Mutations in a minibinder designed against a Bacillales gluconokinase

The target is a gluconokinase from Bacillales, an enzyme that phosphorylates gluconate; the sequence used may cover only one domain.

Target sequence: MSGTLNANMMIGIDIGTTSTKAVLFEESGKVVCKASEGYPLYTPNSSTAEQDPELIFQAVLHTVKQVMTESGIRPEQVMFVSFSAAMHSVIAVDEAGKPLMNCITWADNRSAAWSEKLKTELNGHEIYLRTGTPIHPMSPLTKLMWLRHDMPELFSKASKFVSIKEYVFAKLFNEYVIDYSIASCTGS

Starting binder, 68 residues: MSKKDKKILKKFIKLADKTSSEDFTPKEAKKIAKLAKKLYKANKGKPMVFSADNKDGRSLIGILLRAN

Predicted complex (target, then binder):
């Protein structure tokens, strides 16, 4: 192993449905170490698939701490961090960033009726939340429609609706991604 | 941001999305490190935050901290 004082390091983090993995690697391509931590996917019925966003945040912290501890590298050697997750998750947070609900995952089907209604009634129509962060058109829309209709008091208390990756970022840096000047690249 | 810088950023984001993948290779790691250094220099040595969704149903946030 050629872990040197001058080696630049990179961390890739995959926030998965049932576990988070962190990979620490050198700019040379050498994988130095990996860590993983699991968390439950709550499925109390066939329509529901939820996660505790705090457990996911802790898994991110624990896996990163573990790769840093095991490798013995200094924090200033880290040149790049990436957080990757599946699309279409939704968390309502209050003004302090505290979650008001579990994370509704991509596997959750509670909003299926709203998805059918959207297909039949909203021909290219765009909808933006009055109080939330900008969301990709259509991505979490049916879940938000469900929340507004089925949990109106929770919906009214929410300051923002964020994805799991945005939640983790905000917890780490005390800022939302949308508050930065972001160089963005649309997926194609 | 220049046309050249935008092309570099697009390539960087594509590789950044793979950095936690089992399929991420040493060749790709060398390429992403090289691209990171170019972006860092283009950004006057300041950290960058970027966000992207891609067609494979994945989404990412990347943070470029340093590249020396």
């Amino acid at each position: 192993m050629s872990g040197t004082l001058n080696a630049n390091m990179m961390i890739g983090i995959d926030i998965g449905t049932t576990s988070t993995k962190a990979v620490l690697f050198e700019e040379s391509g050498k994988v130095v170490c990996k860590a993983s931590e699991g968390y439950p996917l709550y499925t109390p019925n066939s329509s529901t698939a939820e996660q505790d966003p705090e457990l996911i945040f802790q898994a991110v912290l624990h896996t990163v701490k573990q790769v840093m501890t095991e490798s013995g590298i200094r924090p200033e050697q880290v040149m790049f961090v990436s957080f990757s997750a599946a699309m279409h998750s939704v968390i309502a947070v209050d003004e302090a960033g505290k979650p008001l609900m579990n994370c509704i995952t991509w596997a959750d089907n509670r909003s299926a009726a709203w998805s059918e209604k959207l297909k039949t009634e909203l021909n290219g129509h765009e909808i933006y939340l009055r109080t939330g962060t900008p969301i990709h058109p259509m991505s979490p829309l049916t879940k938000l429609m469900w929340l507004r209709h089925d949990m109106p008091e929770l919906f009214s208390k929410a300051s923002k609706f964020v994805s799991i990756k945005e939640y983790v970022f905000a917890k780490l840096f005390n800022e939302y991604v949308i508050d930065y000047s972001i160089a963005s690249c649309t997926g194609s | 941001m220049s046309k050249k810088d935008k092309k570099i950023l697009k390539k960087f984001i594509k590789l950044a999305d793979k950095t936690s993948s089992e399929d991420f290779t040493p060749k790709e790691a060398k390429k992403i490190a090289k691209l990171a250094k170019k972006l860092y220099k283009a950004n006057k040595g300041k950290p960058m935050v970027f966000s992207a969704d891609n067609k494979d149903g994945r989404s990412l946030i990347g943070i470029l901290l340093r590249a020396n």

The site centres on the target strand running from F80 to A86, with the aromatic residues F25, F169 and F173 and the charged residues D14, E27 and K165 around it. The binder's second strand pairs with this strand through backbone hydrogen bonds, while its two helices cover the target's F80 and F25. All structures and effects on binding described here come from computation, not experiment. Each round alters the parent, meaning the best design so far, and is compared with it.

In round 1, I63T gives a better predicted binder. In the binder's second strand, I63 lies against the target's F83, F169 and F173. Threonine keeps the backbone bond to the target's V81 and the contacts with F169 and F173, and trades F83 for a hydrogen bond to Y180. Its branched shape and hydroxyl plausibly suit an aromatic patch with a polar rim. This variant becomes the parent.

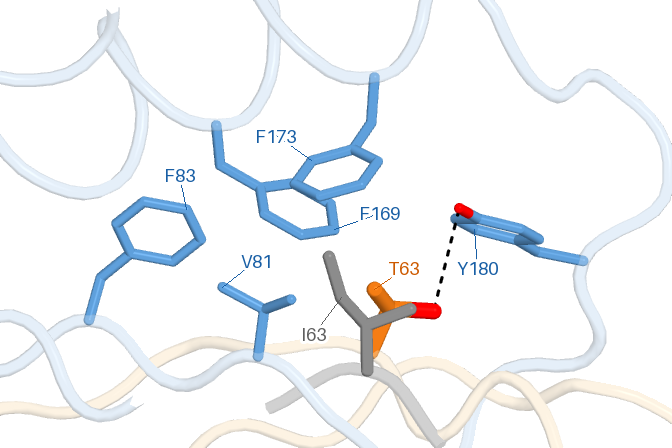
I63T near the target's F169, F173 and Y180, with the old side chain gray, the new one orange and target residues blue. These views use one predicted model apiece and draw its polar contacts as dashes; the text goes by what most predictions agree on, which may be fewer bonds.

Round 2 tries P26K+M48F+F50H+S59E, and predicted binding is far poorer. In the parent, binder P26 touches the target's G29, M48 its A183 and F50 its F80 and S82, while S59 hydrogen-bonds to its K165. Glutamate might seem a good partner for that lysine, but the variant cannot be placed reliably, and no one mutation can be blamed.

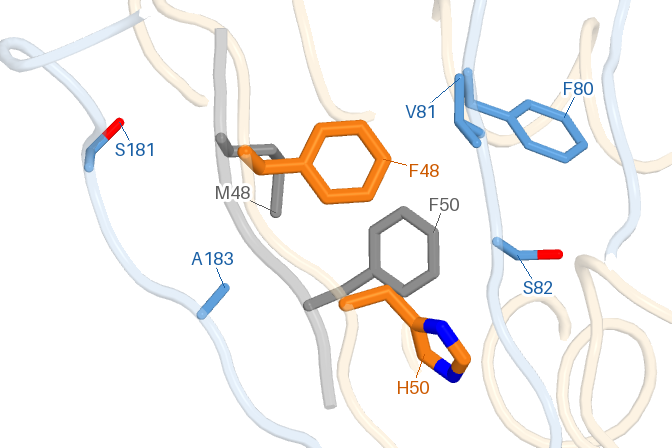
F50H and M48F, overlaid on the parent's pose, near the target's F80, S82 and A183.

F12V, in round 3, makes a far poorer predicted binder. F12, in the binder's first helix, rests against the target's F80, and with valine the position of the binder becomes uncertain. The shorter side chain probably cannot fill the space left by the ring.

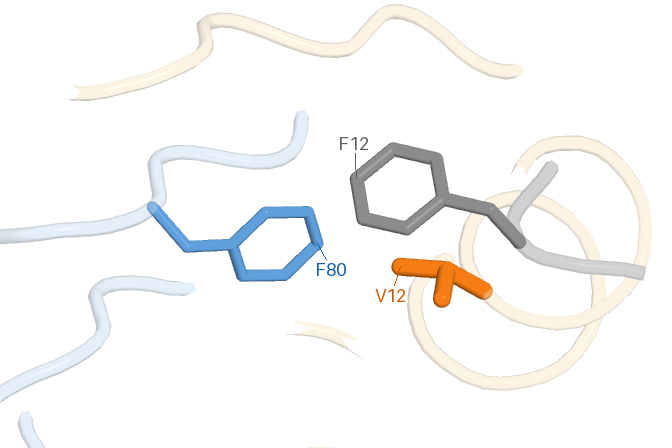
F12V beside the target's F80.

Round 4 combines A36L+N43Q+S59A+I61V, with a far poorer prediction. No dependable complex emerges. The set enlarges a binder residue touching the target's F80, lengthens one bonded to S181, removes the hydroxyl that reaches K165, and trims the side chain lying against F83 and F169. Any of these could contribute.

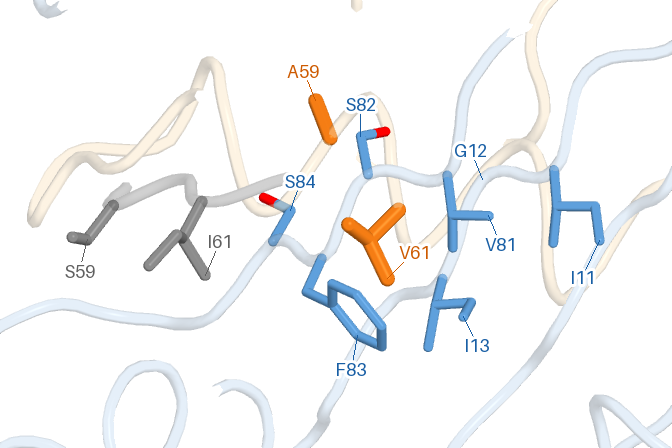
I61V and S59A, overlaid on the parent's pose, near the target's S82, F83 and S84.

The round 5 variant, M1R+L64Y+L65K+A67L, is a far poorer predicted binder. Binder Y64 still meets the target's F80, and position 1 has little contact before or after. However, binder residues 65 and 66 both lose their backbone bonds to the target's M79, and L67 gives up alanine's contact with it. The end of the strand pairing appears to fray.

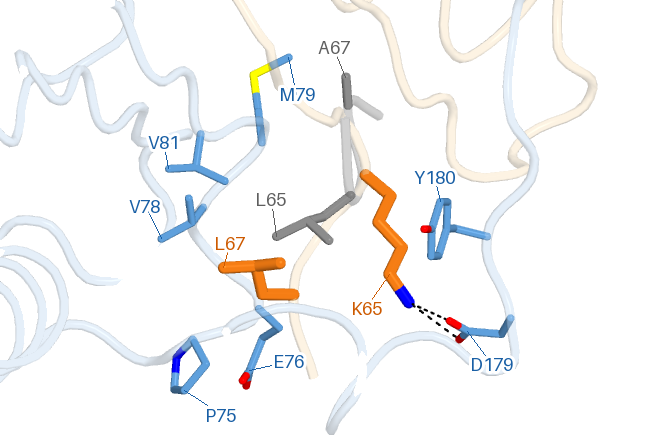
L65K and A67L near the target's E76, V78 and M79.

With E22R+K30A+G62A+L64I in round 6, the binder is predicted to be poorer. Its new A62 reaches the target's F80 and S82, but its A36 and F50 lose their respective contacts with those residues, suggesting that the added methyl displaces neighbours. Binder A30 and I64 only graze the target's S28 and F80, and R22 finds no lasting partner. The individual effects cannot be separated.

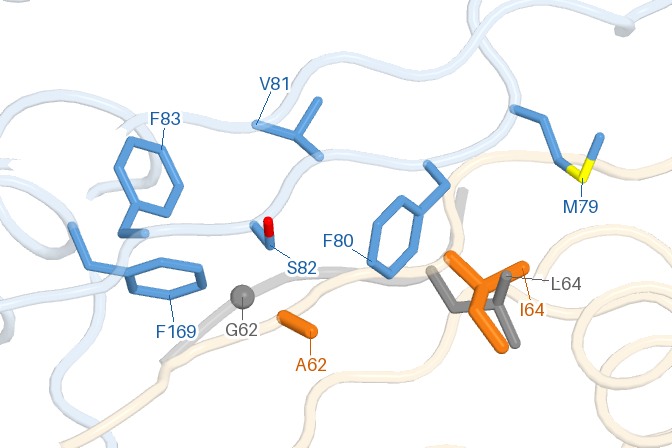
G62A and L64I near the target's M79, F80 and S82.

Round 7 tests F50Y alone, which proves a far poorer predicted binder. F50, in the binder's first strand, sits against the target's F80 and S82. Tyrosine adds only a hydroxyl, yet no trustworthy arrangement is found. The ring may occupy a snug space with no room or partner for a polar tip.

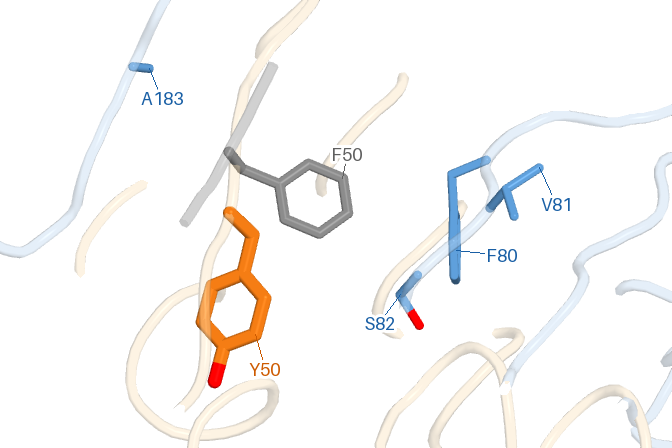
F50Y, overlaid on the parent's pose, near the target's F80 and S82.

In round 8, L9V+I13Y+V49L+R58T yields a poorer predicted binder. Binder R58 forms a salt bridge with the target's D14 and a hydrogen bond to S84; threonine, short and uncharged, makes neither. Binder L49 retains the target's F169 but loses Y180 and the backbone bonds to S181 and A183, while V9 and Y13 make no sustained contact. These losses plausibly add up.

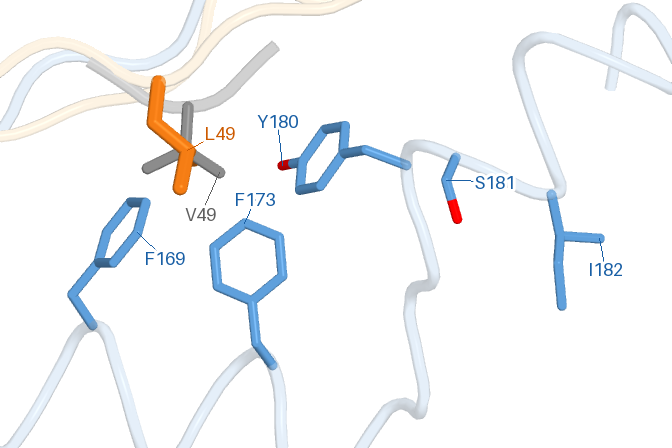
V49L near the target's F169, Y180 and S181.

F12G follows in round 9, and the predicted binder is far poorer. Glycine loses the contact with the target's F80. Binder L15 now touches that ring, but binder D17 loses its hydrogen bond to the target's S84, as though the helix had shifted. Glycine also tends to destabilize helices. Together with F12V, this points to a need for a large side chain here.

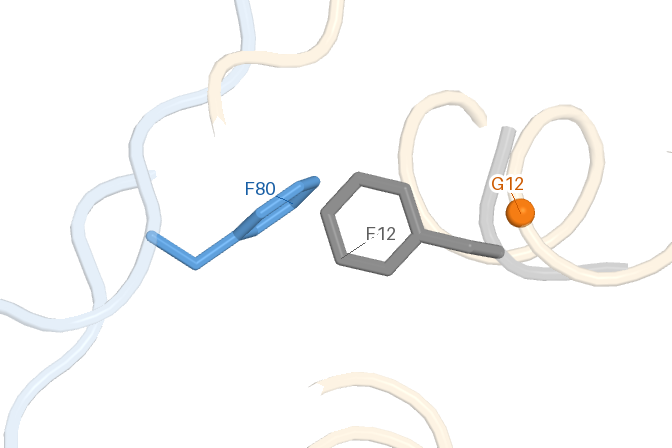
F12G beside the target's F80.

Round 10 introduces N43Q+G57Q+R58H+L60Y, giving a far poorer predicted binder with no well-defined placement. In the parent, binder N43 bonds to the target's S181, G57 pairs with the backbone of M87, and L60 skims S82 and F83. Histidine at binder position 58 is shorter than arginine and mostly neutral, so it probably cannot replace the salt bridge to the target's D14, though the other mutations may matter as much.

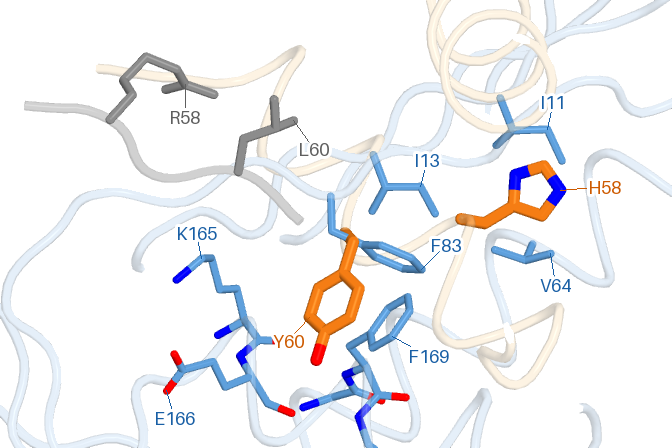
R58H and L60Y, overlaid on the parent's pose, near the target's F83, K165 and F169.

For I13V+A33Y+A36S+L60D, in round 11, the prediction is far poorer and the docking is uncertain. Binder A33 fits against the target's M10 and E27, where tyrosine may be too bulky. The set also places a hydroxyl near the target's F80 and a charge in the paired strand, and shortens a binder residue that hardly reaches the target. The cause is unresolved.

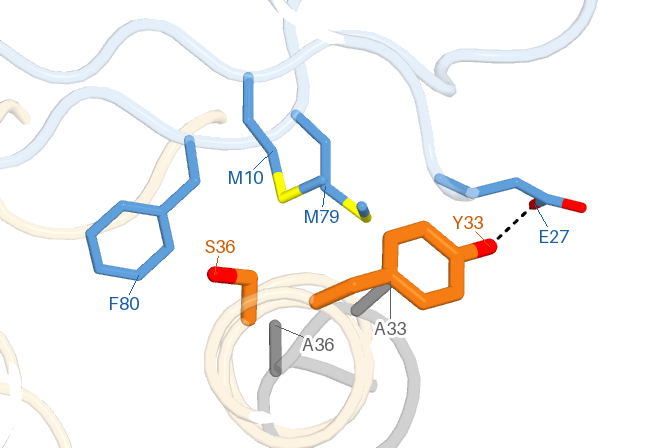
A33Y and A36S near the target's M10, E27 and F80.

T63Y, the sole mutation of round 12, produces a far poorer predicted binder. Tyrosine keeps the backbone bond to the target's V81 and still meets F169 and F173, but loses Y180 entirely, and binder A67 leaves the target's M79. Since isoleucine also lacks the bond to Y180, excess bulk may better explain the size of the drop.

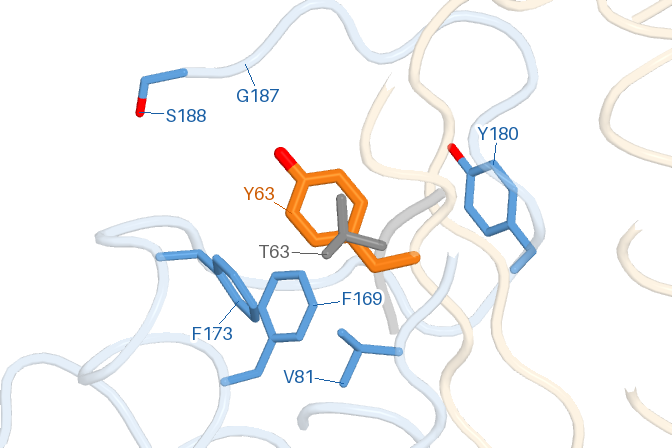
T63Y near the target's F169, F173 and Y180.

Round 13 brings S20E+P47D+L65F+A67H, a far poorer predicted binder. Binder F65 spreads over the target's V78 to V81 and F173, and H67 bonds to the backbone of E76 and V78. Against these gains, binder R66 loses its backbone bond to the target's M79, D47 loses proline's contacts with Y180 and S181, and E20 puts a negative charge beside D14. Added contacts evidently need not improve the prediction.

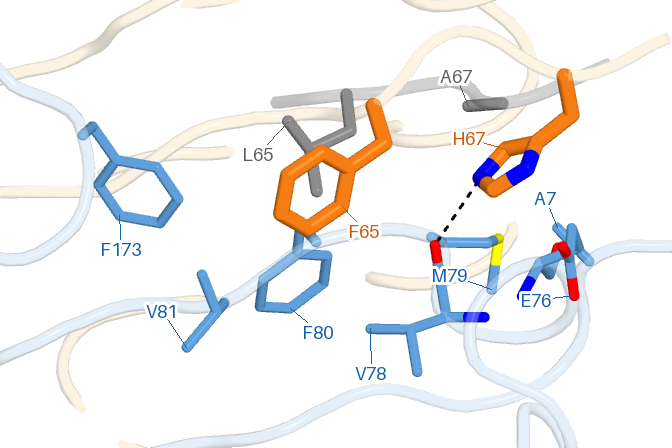
L65F and A67H near the target's E76, V78, M79 and F173.

In round 14, P26K+D53N+G62N+L64M is predicted to bind far more poorly, and the complex is ill defined. The parent's P26, D53 and L64 touch the target's G29, M87 and F80, respectively. Its G62 lies close along the target strand, where asparagine could cause crowding, but that mutation is not tested alone.

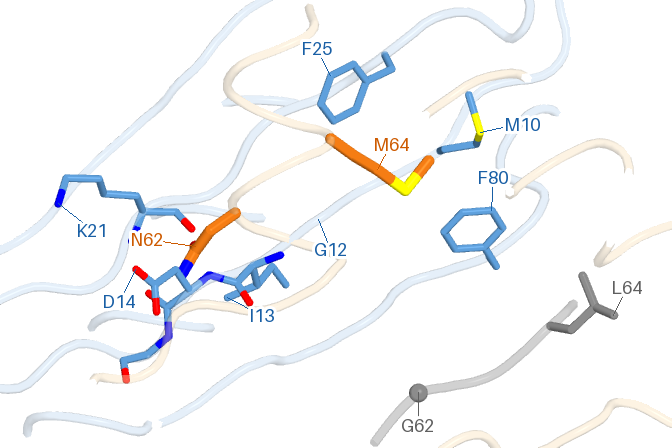
L64M and G62N, overlaid on the parent's pose, near the target's M10, F25 and F80.

A36L+F50M+G57W+A67T, in round 15, leaves a far poorer predicted binder without a reliable binding mode. Binder A36 and F50 both touch the target's F80, so enlarging one and removing the other's ring may spoil their fit. Tryptophan adds great bulk where binder G57 pairs with the target's M87, and threonine replaces an alanine touching M79. Their shares in the result are unknown.

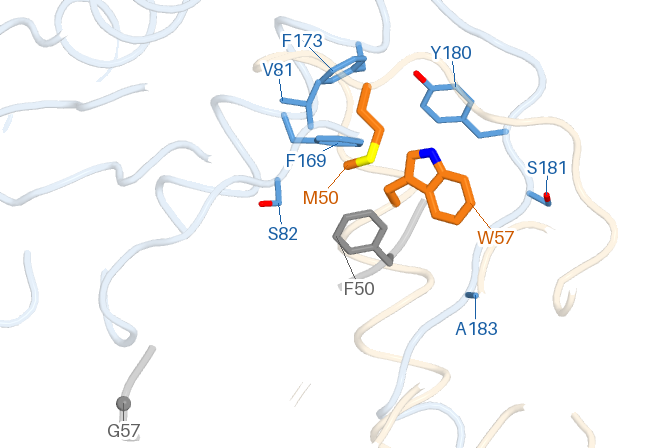
F50M and G57W, overlaid on the parent's pose, near the target's S82, F169 and Y180.

Round 16 tries T19S+S20H+A36G+T63I and obtains a better predicted binder. Binder S19 keeps the target's F25 but loses F80 and a hydrogen bond to S82, while H20, like serine, lies against the target's I13 and D14. Binder G36 no longer meets the target's F80, and I63 retains F169 and F173 without the bond to Y180. Elsewhere, binder E22 gains a salt bridge to the target's K21, K37 reaches M79, and L64 moves from F80 to M79. Smaller residues at 19 and 36 may let the helices settle differently, but no mutation can be credited separately. This variant becomes the parent.

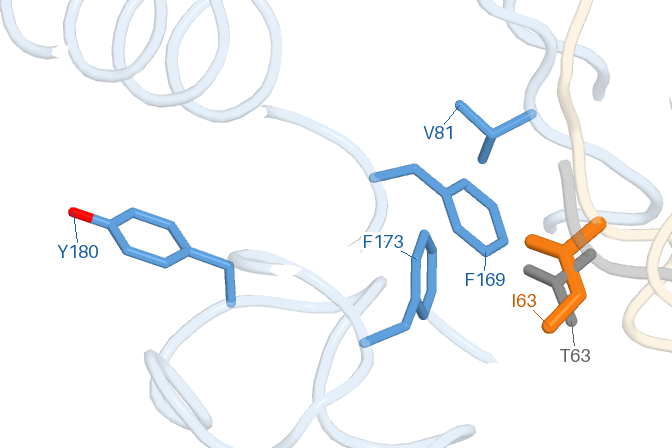
T63I near the target's V81, F169, F173 and Y180.

With L64G in round 17, the predicted binder is far poorer. Binder L64 rests on the target's M79, which glycine only brushes. Binder E22, L60 and R66 also lose interactions with the target's K21, S84 and E76, respectively. Removing the hydrophobic side chain and making the strand more flexible probably loosens the wider interface.

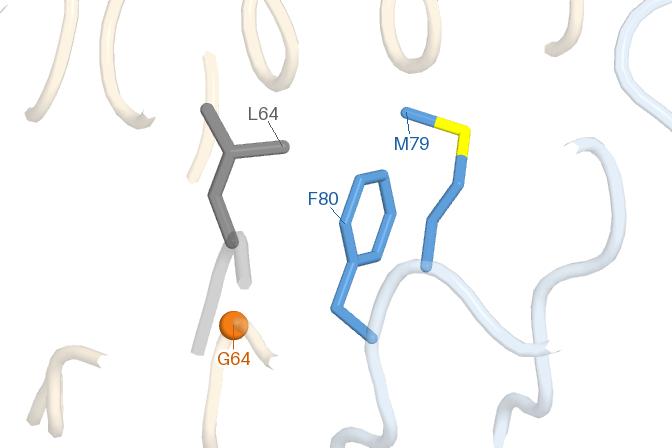
L64G near the target's M79 and F80.

The best design overall is the round 16 variant, a far better predicted binder than the start, with a confidently modelled interface. It carries T19S+S20H+A36G, position 63 having returned to isoleucine.

Final binder: MSKKDKKILKKFIKLADKSHSEDFTPKEAKKIAKLGKKLYKANKGKPMVFSADNKDGRSLIGILLRAN

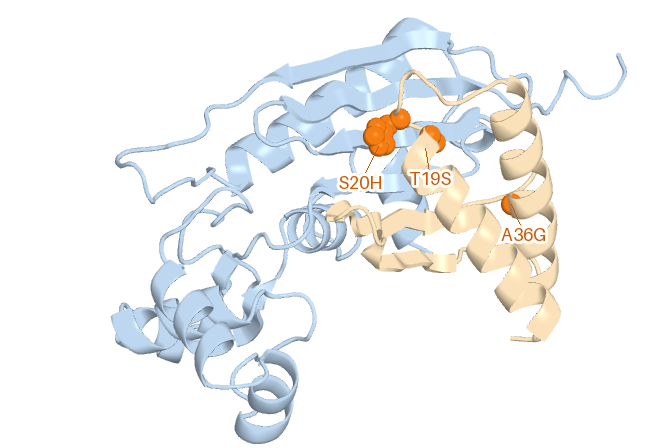
The final complex, with the target pale blue, the binder pale orange and side chains that differ from the start as orange spheres.

The predictions favor a binder whose residues 57 to 66 maintain backbone pairing with the target from M87 to M79. Single mutations give the clearest guidance on side chains: keep phenylalanine at binder position 12 against the target's F80, phenylalanine rather than tyrosine at 50 beside S82, and leucine rather than glycine at 64 beside M79. Position 63, facing the target's F169 and F173, suits a compact, branched residue. Threonine beats isoleucine in the one direct comparison, although the best design has isoleucine, and tyrosine is strongly disfavored.

Less directly, the predictions support keeping binder R58 for the target's D14, S59 for K165, I61 for F83 and F169, and E22 and K37 for salt bridges to K21 and E27. Serine at binder position 19, histidine at 20 and glycine at 36 are favored only as part of one set. The models argue against shrinking the binder's hydrophobic anchors or disturbing its backbone bonds to the target's M79 and, more tentatively, against adding bulk at binder positions 33, 36, 57 and 62.